Student: The target is a bacterial HMA domain-containing protein, with the sequence: MKSIVLALATALTATAAWAGEQTVIVEVTGLTCPSCPYIAADAIKSLETVQILEVDYDAAAQLARYTVTYDDDVTSAAAVATASDGFGYPGRIVGDDGS

The starting nanobody is: QVQLVESGGGLVQAGGSLRLSCAASGRSISDFIVGWFRQAPGKEREIVGAIDGEGIIKYYADSVRGRVTISRDYAQNTVYLQMNSLKPEDTAVYYCAASSRGYYGNWLAEEEYDYWGQGTQVTVSS

Structure prediction before any mutation:
Amino acid sequence: MKSIVLALATALTATAAWAGEQTVIVEVTGLTCPSCPYIAADAIKSLETVQILEVDYDAAAQLARYTVTYDDDVTSAAAVATASDGFGYPGRIVGDDGS
Amino acid sequence: QVQLVESGGGLVQAGGSLRLSCAASGRSISDFIVGWFRQAPGKEREIVGAIDGEGIIKYYADSVRGRVTISRDYAQNTVYLQMNSLKPEDTAVYYCAASSRGYYGNWLAEEEYDYWGQGTQVTVSS
Repeated sequence: MKSIVLALATALTATAAWAGEQTVIVEVTGLTCPSCPYIAADAIKSLETVQILEVDYDAAAQLARYTVTYDDDVTSAAAVATASDGFGYPGRIVGDDGS
Repeated sequence: QVQLVESGGGLVQAGGSLRLSCAASGRSISDFIVGWFRQAPGKEREIVGAIDGEGIIKYYADSVRGRVTISRDYAQNTVYLQMNSLKPEDTAVYYCAASSRGYYGNWLAEEEYDYWGQGTQVTVSS
């Protein structure tokens, strides 16, 4: 017999509630130093509407993955992905088509 | 000016899980990068992972990456180290430490950490 059935995980109401908000993971490379992921974070956050929810810094691989939200009516995935390029920290969207 | 107390250590079987706590008093954990370190018998102390003051930027050493998660609870002024899929080589005394130097220092190096807890023993049996 079933133990306990919670009818639904209590309302994960987090849909794409408004049409403009997007979440992407940006993989940034060239991060050769402990301060580098912070410098790249500052560059990404300089874009309007952009927030960083989490950064997973892999020092051995010299990269970090930034979980980023933004309003696609104001900025774009391409802008977010390349925000740190000027510091020598190239970025790309993870889980994109890979081309 | 900040005191750190680790807890949650103990004996666990290989493949098991354990959550360590680092309770801070005196100052907020938001003022520091908090690192978890470990020292196995006969070995030098090594970093396990770190989390920044805002709880956004996280680092994990290669030896534990994919098996540990660092998080914090600002209301309880506590940082956690969740360890899963434990192996006998994870056996060590685990320390939490705080660095006030921020990201400008080499926060991967233990020398940048000014405040240390007393340590908690983790033993993983095979």

Tutor: All structures and outcomes here are computed, so any statement about binding is a prediction from a modeled interface, not a measurement.

Student: Numbering straight along each chain, what happens with arginine in place of the binder's Tyr59, in CDR2?

Tutor: Predicted affinity is much lower. The tyrosine lies against the target's Tyr57 and Ala59, while the arginine design has no reliable pose. A flexible, charged chain is probably a poor substitute for a flat ring there.

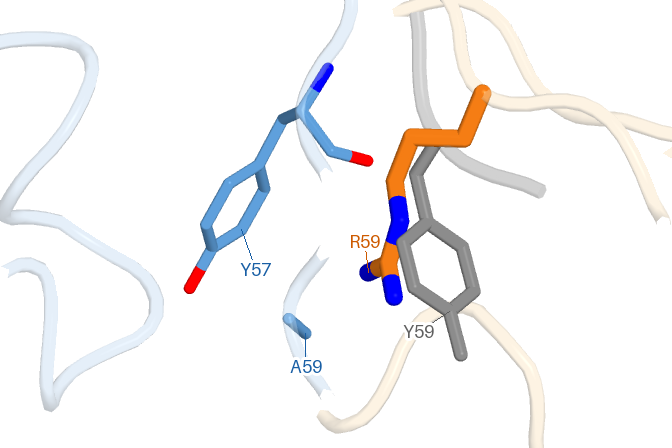
Arginine in place of Tyr59 near the target's Tyr57 and Ala59, with the old side chain gray, the new one orange and target residues blue. Here and below, any dashes link polar atoms that lie close in one sampled model; some don't hold up in repeat predictions, and the text doesn't count them.

Student: What about alanine in place of Ile33 in CDR1, valine in place of Ile57 in CDR2, and serine and glutamine in place of Gly105 and Trp107 in CDR3?

Tutor: Predicted affinity falls far, again with no trustworthy pose. Trp107 normally hydrogen-bonds to the backbone of the target's Pro34 and rests on Pro34, Tyr38 and Tyr57, while the binder's Ile57 covers the target's Tyr38 and Val55. Shrinking both plausibly costs nonpolar contact, but no single swap can be blamed.

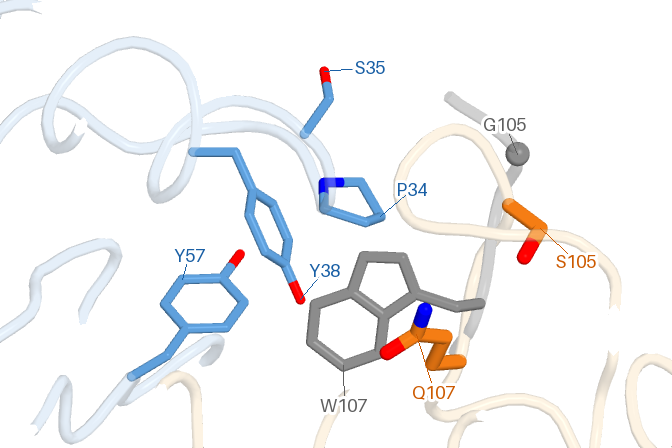
Glutamine in place of Trp107 and serine in place of Gly105, with the target's Pro34, Ser35, Tyr38 and Tyr57.

Student: And serine in place of Asn106, in CDR3?

Tutor: Predicted affinity is lower than at the start. Either residue only grazes the target's Pro34, so the contacts don't explain the drop.

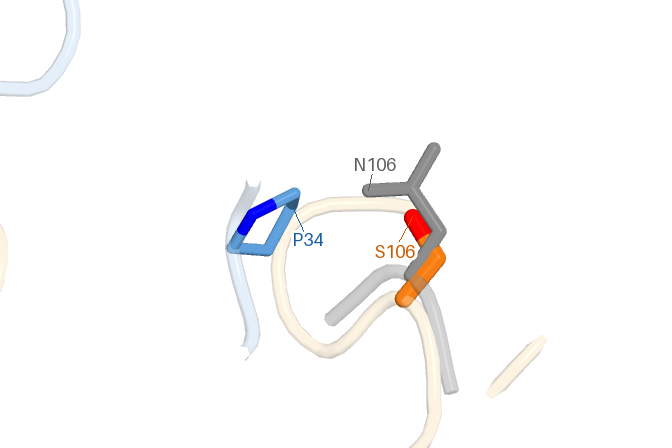
Serine in place of Asn106, beside the target's Pro34.

Student: How does leucine in place of Tyr103, in the same loop, fare?

Tutor: Predicted affinity is about the same, so the starting design stays. The tyrosine meets the target's Ser35 and Tyr38, and leucine keeps only Tyr38, which the binder's Asp52 and Trp107 stop leaning on. A ring at 103 appears dispensable.

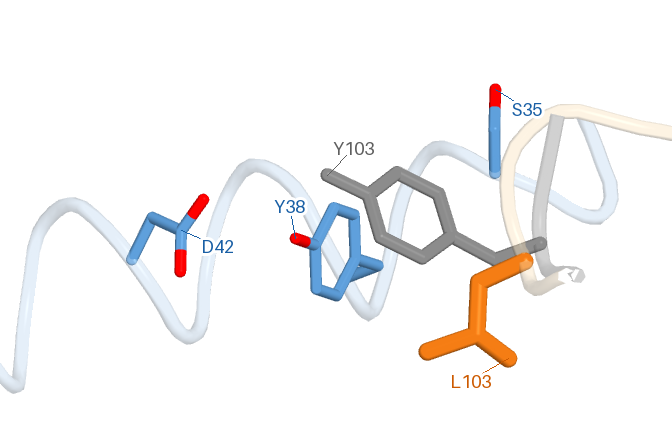
Leucine in place of Tyr103, with the target's Ser35, Tyr38 and Asp42.

Student: What does methionine in place of Tyr59 do?

Tutor: It lowers predicted affinity. Methionine reaches the target's Tyr57 but not Ala59, and the binder's Trp107 loses its hold on the target's Pro34 and Tyr57. The binder's Asp52 gains a hydrogen bond to the target's Tyr38 and its Ile57 meets Pro37, but these apparently don't compensate.

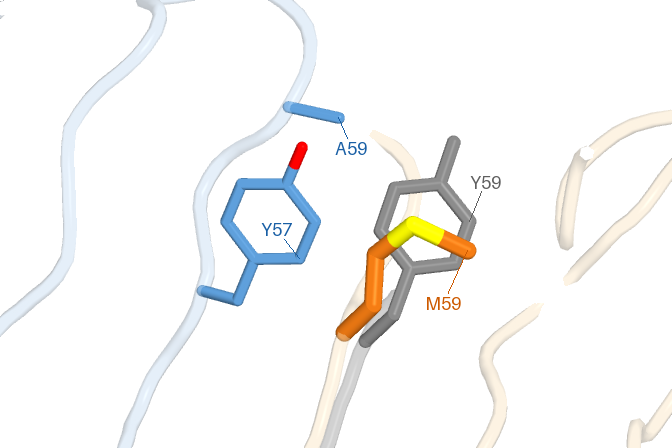
Methionine in place of Tyr59, near the target's Tyr57 and Ala59.

Student: Suppose we have isoleucine in place of Asn106.

Tutor: Predicted affinity comes out lower. A glancing contact with the target's Pro34 becomes a hydrogen bond between backbones, so the contacts don't account for this result. Since serine also does worse, asparagine may help shape the loop.

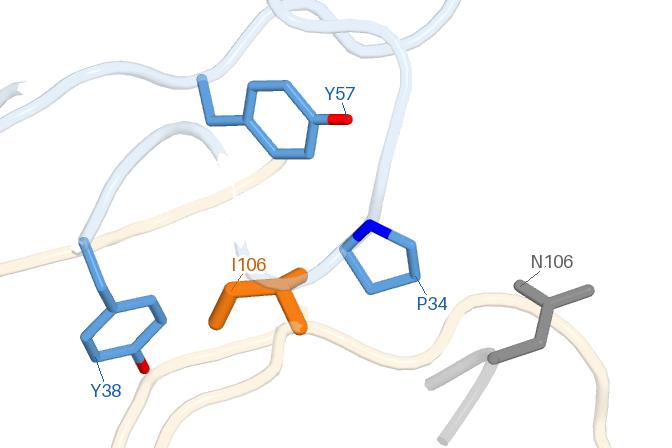
Isoleucine in place of Asn106, with the old binder laid onto the new pose and the target's Pro34, Tyr38 and Tyr57 drawn.

Student: And histidine in place of Tyr59?

Tutor: That design has lower predicted affinity. Histidine still touches the target's Ala59 and hydrogen-bonds to the backbone of its Tyr57, but no longer packs against that tyrosine. The smaller, more polar ring probably covers the patch less well.

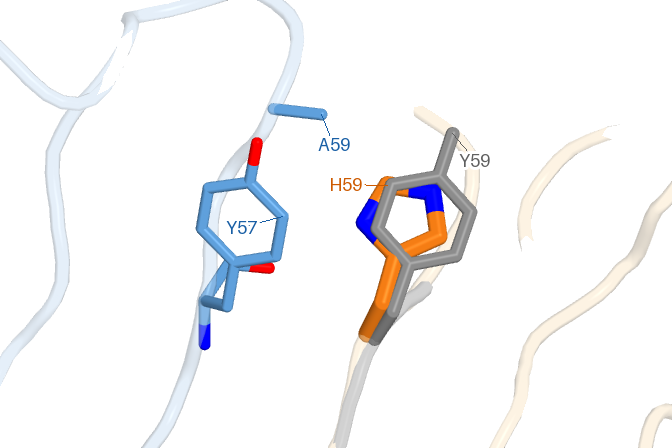
Histidine in place of Tyr59, with the target's Tyr57 and Ala59.

Student: What about leucine in place of Tyr59?

Tutor: Predicted affinity is far lower. Leucine keeps the target's Tyr57 but misses Ala59, while the binder's Trp107 comes away from the target's Pro34 and its Asp52 from Tyr38. Being hydrophobic seems insufficient here without tyrosine's reach and flat shape.

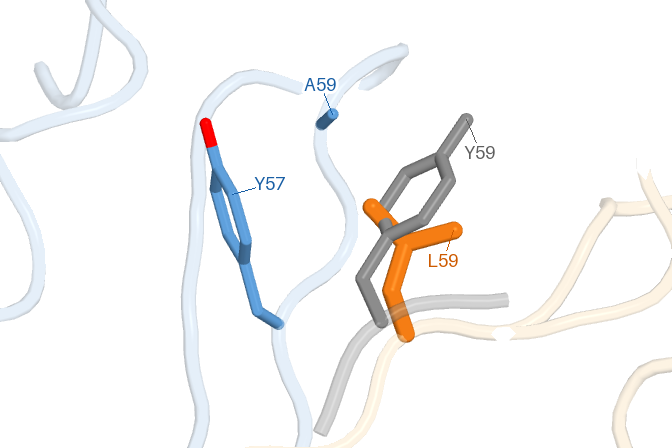
Leucine in place of Tyr59, beside the target's Tyr57 and Ala59.

Student: What comes of phenylalanine in place of the binder's Ile57?

Tutor: Predicted affinity is higher, and this becomes the best design so far. Isoleucine touches the target's Tyr38 and Val55, and phenylalanine keeps both while adding Pro37 and Ala41, though the binder's Asp52 eases off Tyr38. The larger ring likely fills the nonpolar space between the target's helix and strand more fully.

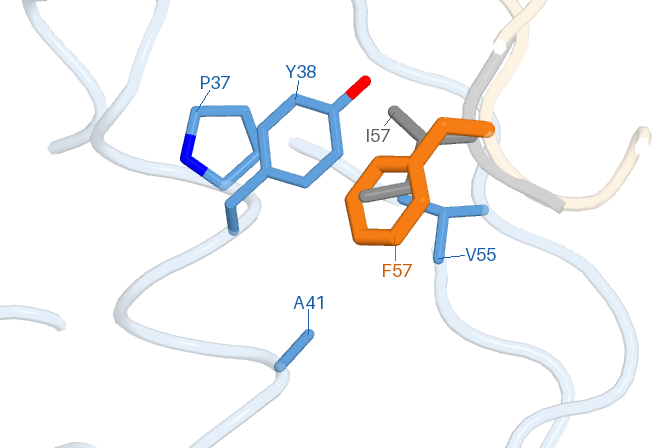
Phenylalanine in place of Ile57, with the target's Pro37, Tyr38, Ala41 and Val55.

Student: On that design, what about glutamate in place of Ile33, isoleucine in place of Tyr103, lysine in place of Asn106 and tyrosine in place of Leu108?

Tutor: Together they lower predicted affinity. None of the new residues keeps steady contact, whereas Tyr103 rested on the target's Tyr38 and Leu108 on its Pro34. The binder's Lys58 gains the target's Glu54, but its Trp107 loses Pro34 and its Tyr59 loses Ala59. CDR3 seems to loosen, though the cause can't be pinned on one swap.

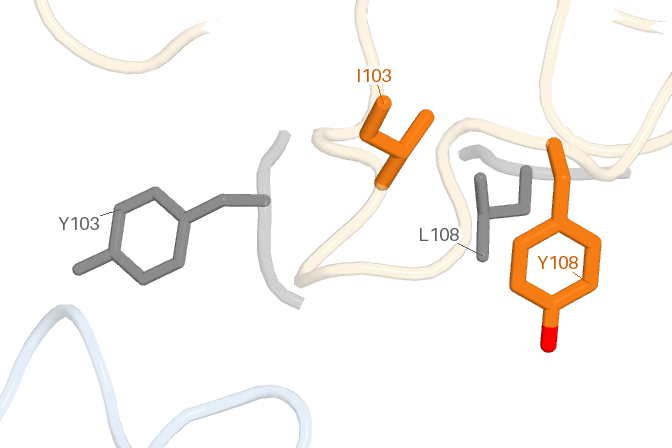
Isoleucine in place of Tyr103 and tyrosine in place of Leu108, with the old binder laid onto the new pose and no target residue near enough to draw.

Student: And arginine in place of Ile56, in CDR2?

Tutor: Predicted affinity is lower than for the best design so far. The backbone hydrogen bond to the target's Val55 survives, but the side chain lies on Leu53 instead of Glu54. A short, branched residue may suit this strand pairing better, as such residues favor an extended backbone.

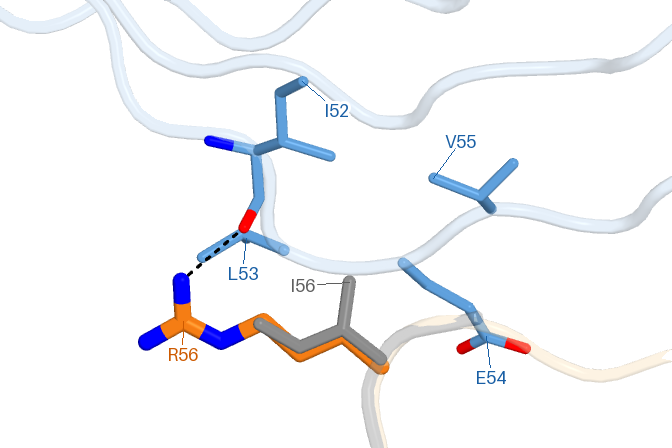
Arginine in place of Ile56, along the target's Ile52, Leu53, Glu54 and Val55.

Student: What happens with arginine in place of Tyr104, in CDR3?

Tutor: Predicted affinity rises, making this the best design so far, with Phe57 and Arg104. The tyrosine only brushes the target's Ser35, Ile39 and Asp42, and the arginine has no steady contact, although the binder's Lys58 now rests on the target's Glu54. A positive charge near Asp42 might help, but these contacts don't establish that.

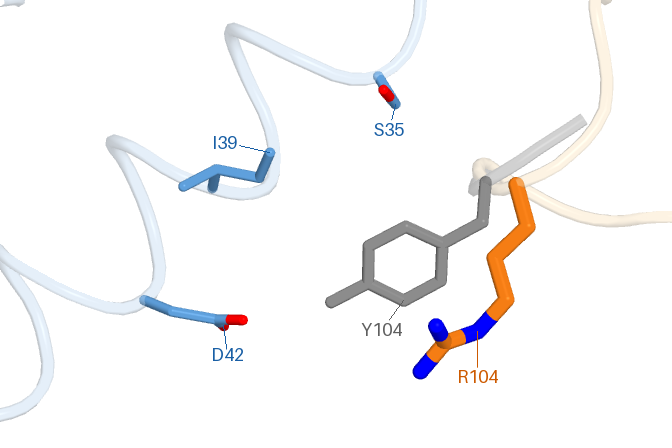
Arginine in place of Tyr104, with the target's Ser35, Ile39 and Asp42.

Student: How about methionine in place of Ile56?

Tutor: Predicted affinity drops a long way. Methionine keeps the backbone bond and the contact with the target's Glu54, and adds packing on Ile52 and Val55, but the binder's Phe57 loses the target's Ala41. As with arginine, a long, flexible chain may seat this strand less well, even while touching more.

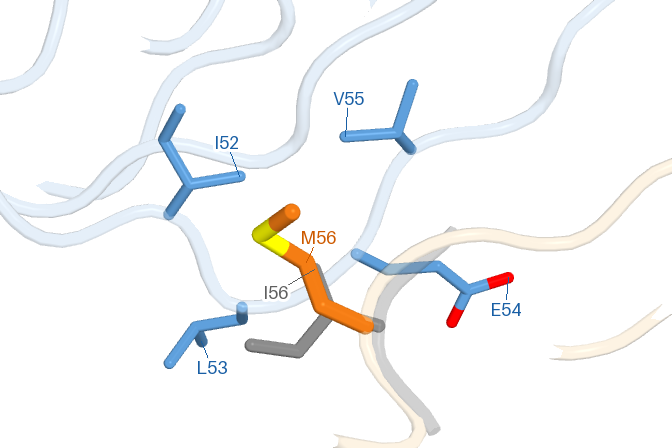
Methionine in place of Ile56, along the target's Ile52, Leu53, Glu54 and Val55.

Student: Take proline in place of Asp52, valine in place of Ile56, isoleucine in place of Tyr59 and tryptophan in place of Tyr103.

Tutor: Predicted affinity is much lower, and no dependable pose emerges. The binder gives up the Tyr59 ring that lay on the target's Tyr57 and Ala59, and proline could distort CDR2 near the target's Tyr38. Either is plausible, but the swaps can't be separated.

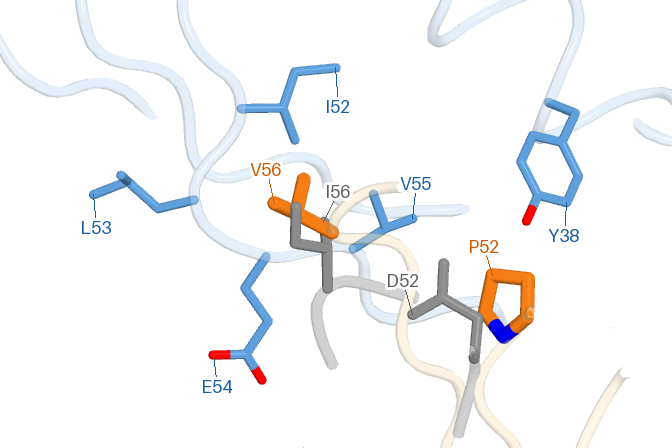
Valine in place of Ile56 and proline in place of Asp52, with the target's Tyr38 and Ile52 through Val55.

Student: And lysine in place of Gly53, valine in place of Ile56, aspartate in place of Gly102 and serine in place of Tyr103?

Tutor: This combination has higher predicted affinity, and all of it carries into the best design so far. Val56 keeps isoleucine's contacts with the target's Glu54 and Val55, and Ser103 still touches its Tyr38. Lys53 and Asp102, like the glycines before them, make no steady contact. The binder's Leu108 gains the target's Tyr57, and Arg104 here lies on the target's Tyr38 and forms a salt bridge with Asp42. The loops may settle better, but no swap earns individual credit.

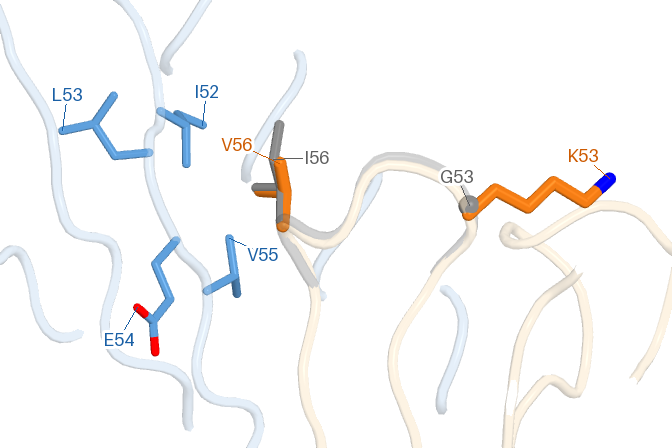
Valine in place of Ile56 and lysine in place of Gly53, with the target's Ile52 through Val55.

Student: What does asparagine in place of Tyr59 do to that design?

Tutor: It leaves predicted affinity far lower. The short, polar side chain hardly reaches the target's Tyr57 and misses Ala59. The binder's Trp107 loses the target's Pro34 and its Ser103 loses Tyr38, despite a new salt bridge from its Lys58 to Glu54. With methionine and leucine also unseating Trp107, Tyr59 may help position CDR3.

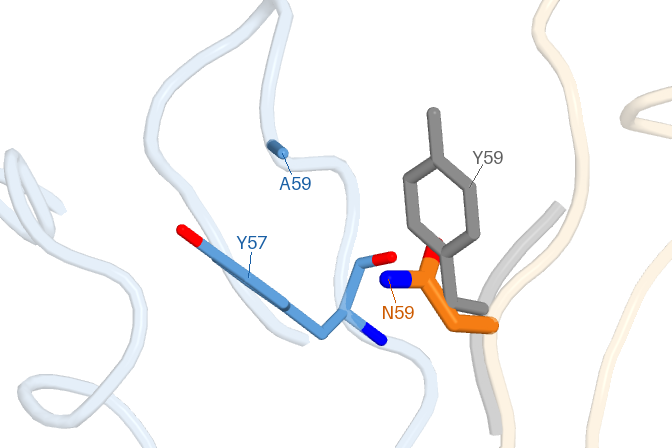
Asparagine in place of Tyr59, near the target's Tyr57 and Ala59.

Student: What about threonine in place of Val56, histidine in place of Tyr59, leucine in place of Ser103 and lysine in place of Arg104?

Tutor: Predicted affinity is much lower. Thr56 keeps valine's contacts, but His59 trades packing for a hydrogen bond to the backbone of the target's Tyr57, which the binder's Leu108 also leaves. Leu103 loses the target's Tyr38, and Lys104 stays on it without the salt bridge to Asp42. Histidine was unfavorable alone, though the other swaps may share the blame.

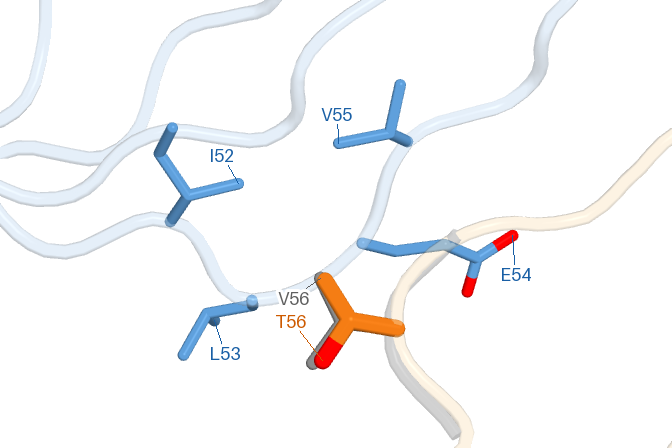
Threonine in place of Val56, along the target's Ile52, Leu53, Glu54 and Val55.

Student: And arginine in place of Trp107?

Tutor: Predicted affinity goes down. Arginine hydrogen-bonds to the target's Tyr38 but gives up tryptophan's backbone bond to Pro34 and its packing on Pro34, Tyr38 and Tyr57. The binder's Ser103 and Leu108 also lose the target's Tyr38 and Tyr57, respectively. This patch probably needs a broad ring system.

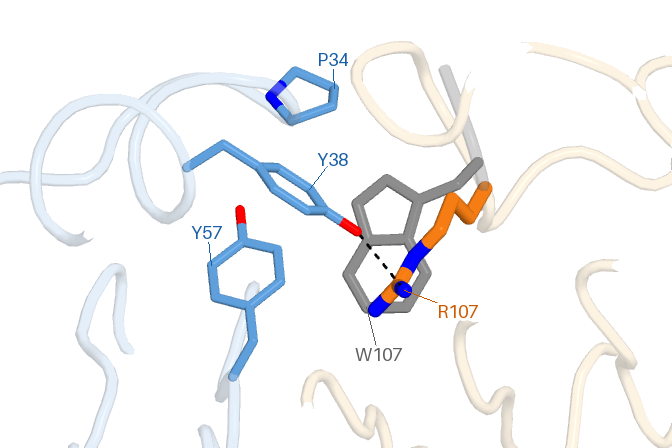
Arginine in place of Trp107, with the target's Pro34, Tyr38 and Tyr57.

Student: Which design is best overall?

Tutor: The one with Lys53, Val56, Phe57, Asp102, Ser103 and Arg104, which has a confidently modeled interface and far higher predicted affinity than the start. Its sequence is: QVQLVESGGGLVQAGGSLRLSCAASGRSISDFIVGWFRQAPGKEREIVGAIDKEGVFKYYADSVRGRVTISRDYAQNTVYLQMNSLKPEDTAVYYCAASSRDSRGNWLAEEEYDYWGQGTQVTVSS

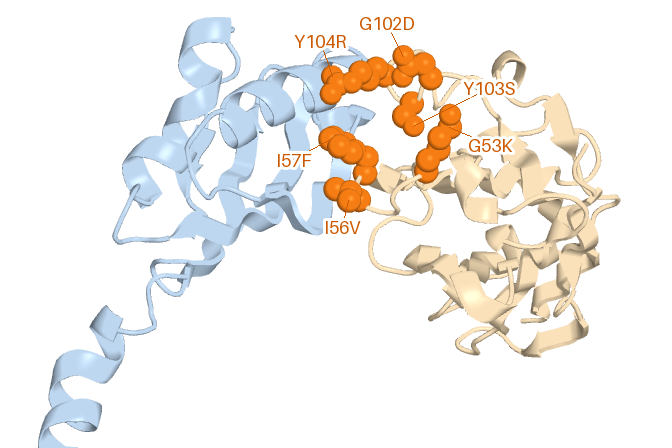
The whole final complex, with the target pale blue, the binder pale orange and side chains that differ from the start as orange spheres.

Student: So what does this target want from a binder?

Tutor: The predictions favor aromatic side chains at the core: phenylalanine at binder position 57 against the target's Pro37, Tyr38, Ala41 and Val55, tyrosine at 59 against its Tyr57 and Ala59, and tryptophan at 107, with Leu108 alongside, over its Pro34 and Tyr57. They also favor a short, branched, nonpolar residue at binder position 56, where the backbone, with that of Lys58, pairs with the target's strand at Val55 and Tyr57.

Around that core, the binder's Arg104 meets the target's Asp42, and its framework Arg65, never varied, forms salt bridges with the target's Asp56 and Asp58. Binder position 103 tolerates smaller residues. The predictions argue against replacing the binder's Tyr59, Asn106 or Trp107, against long chains at 56, and against trading ring packing for an isolated hydrogen bond.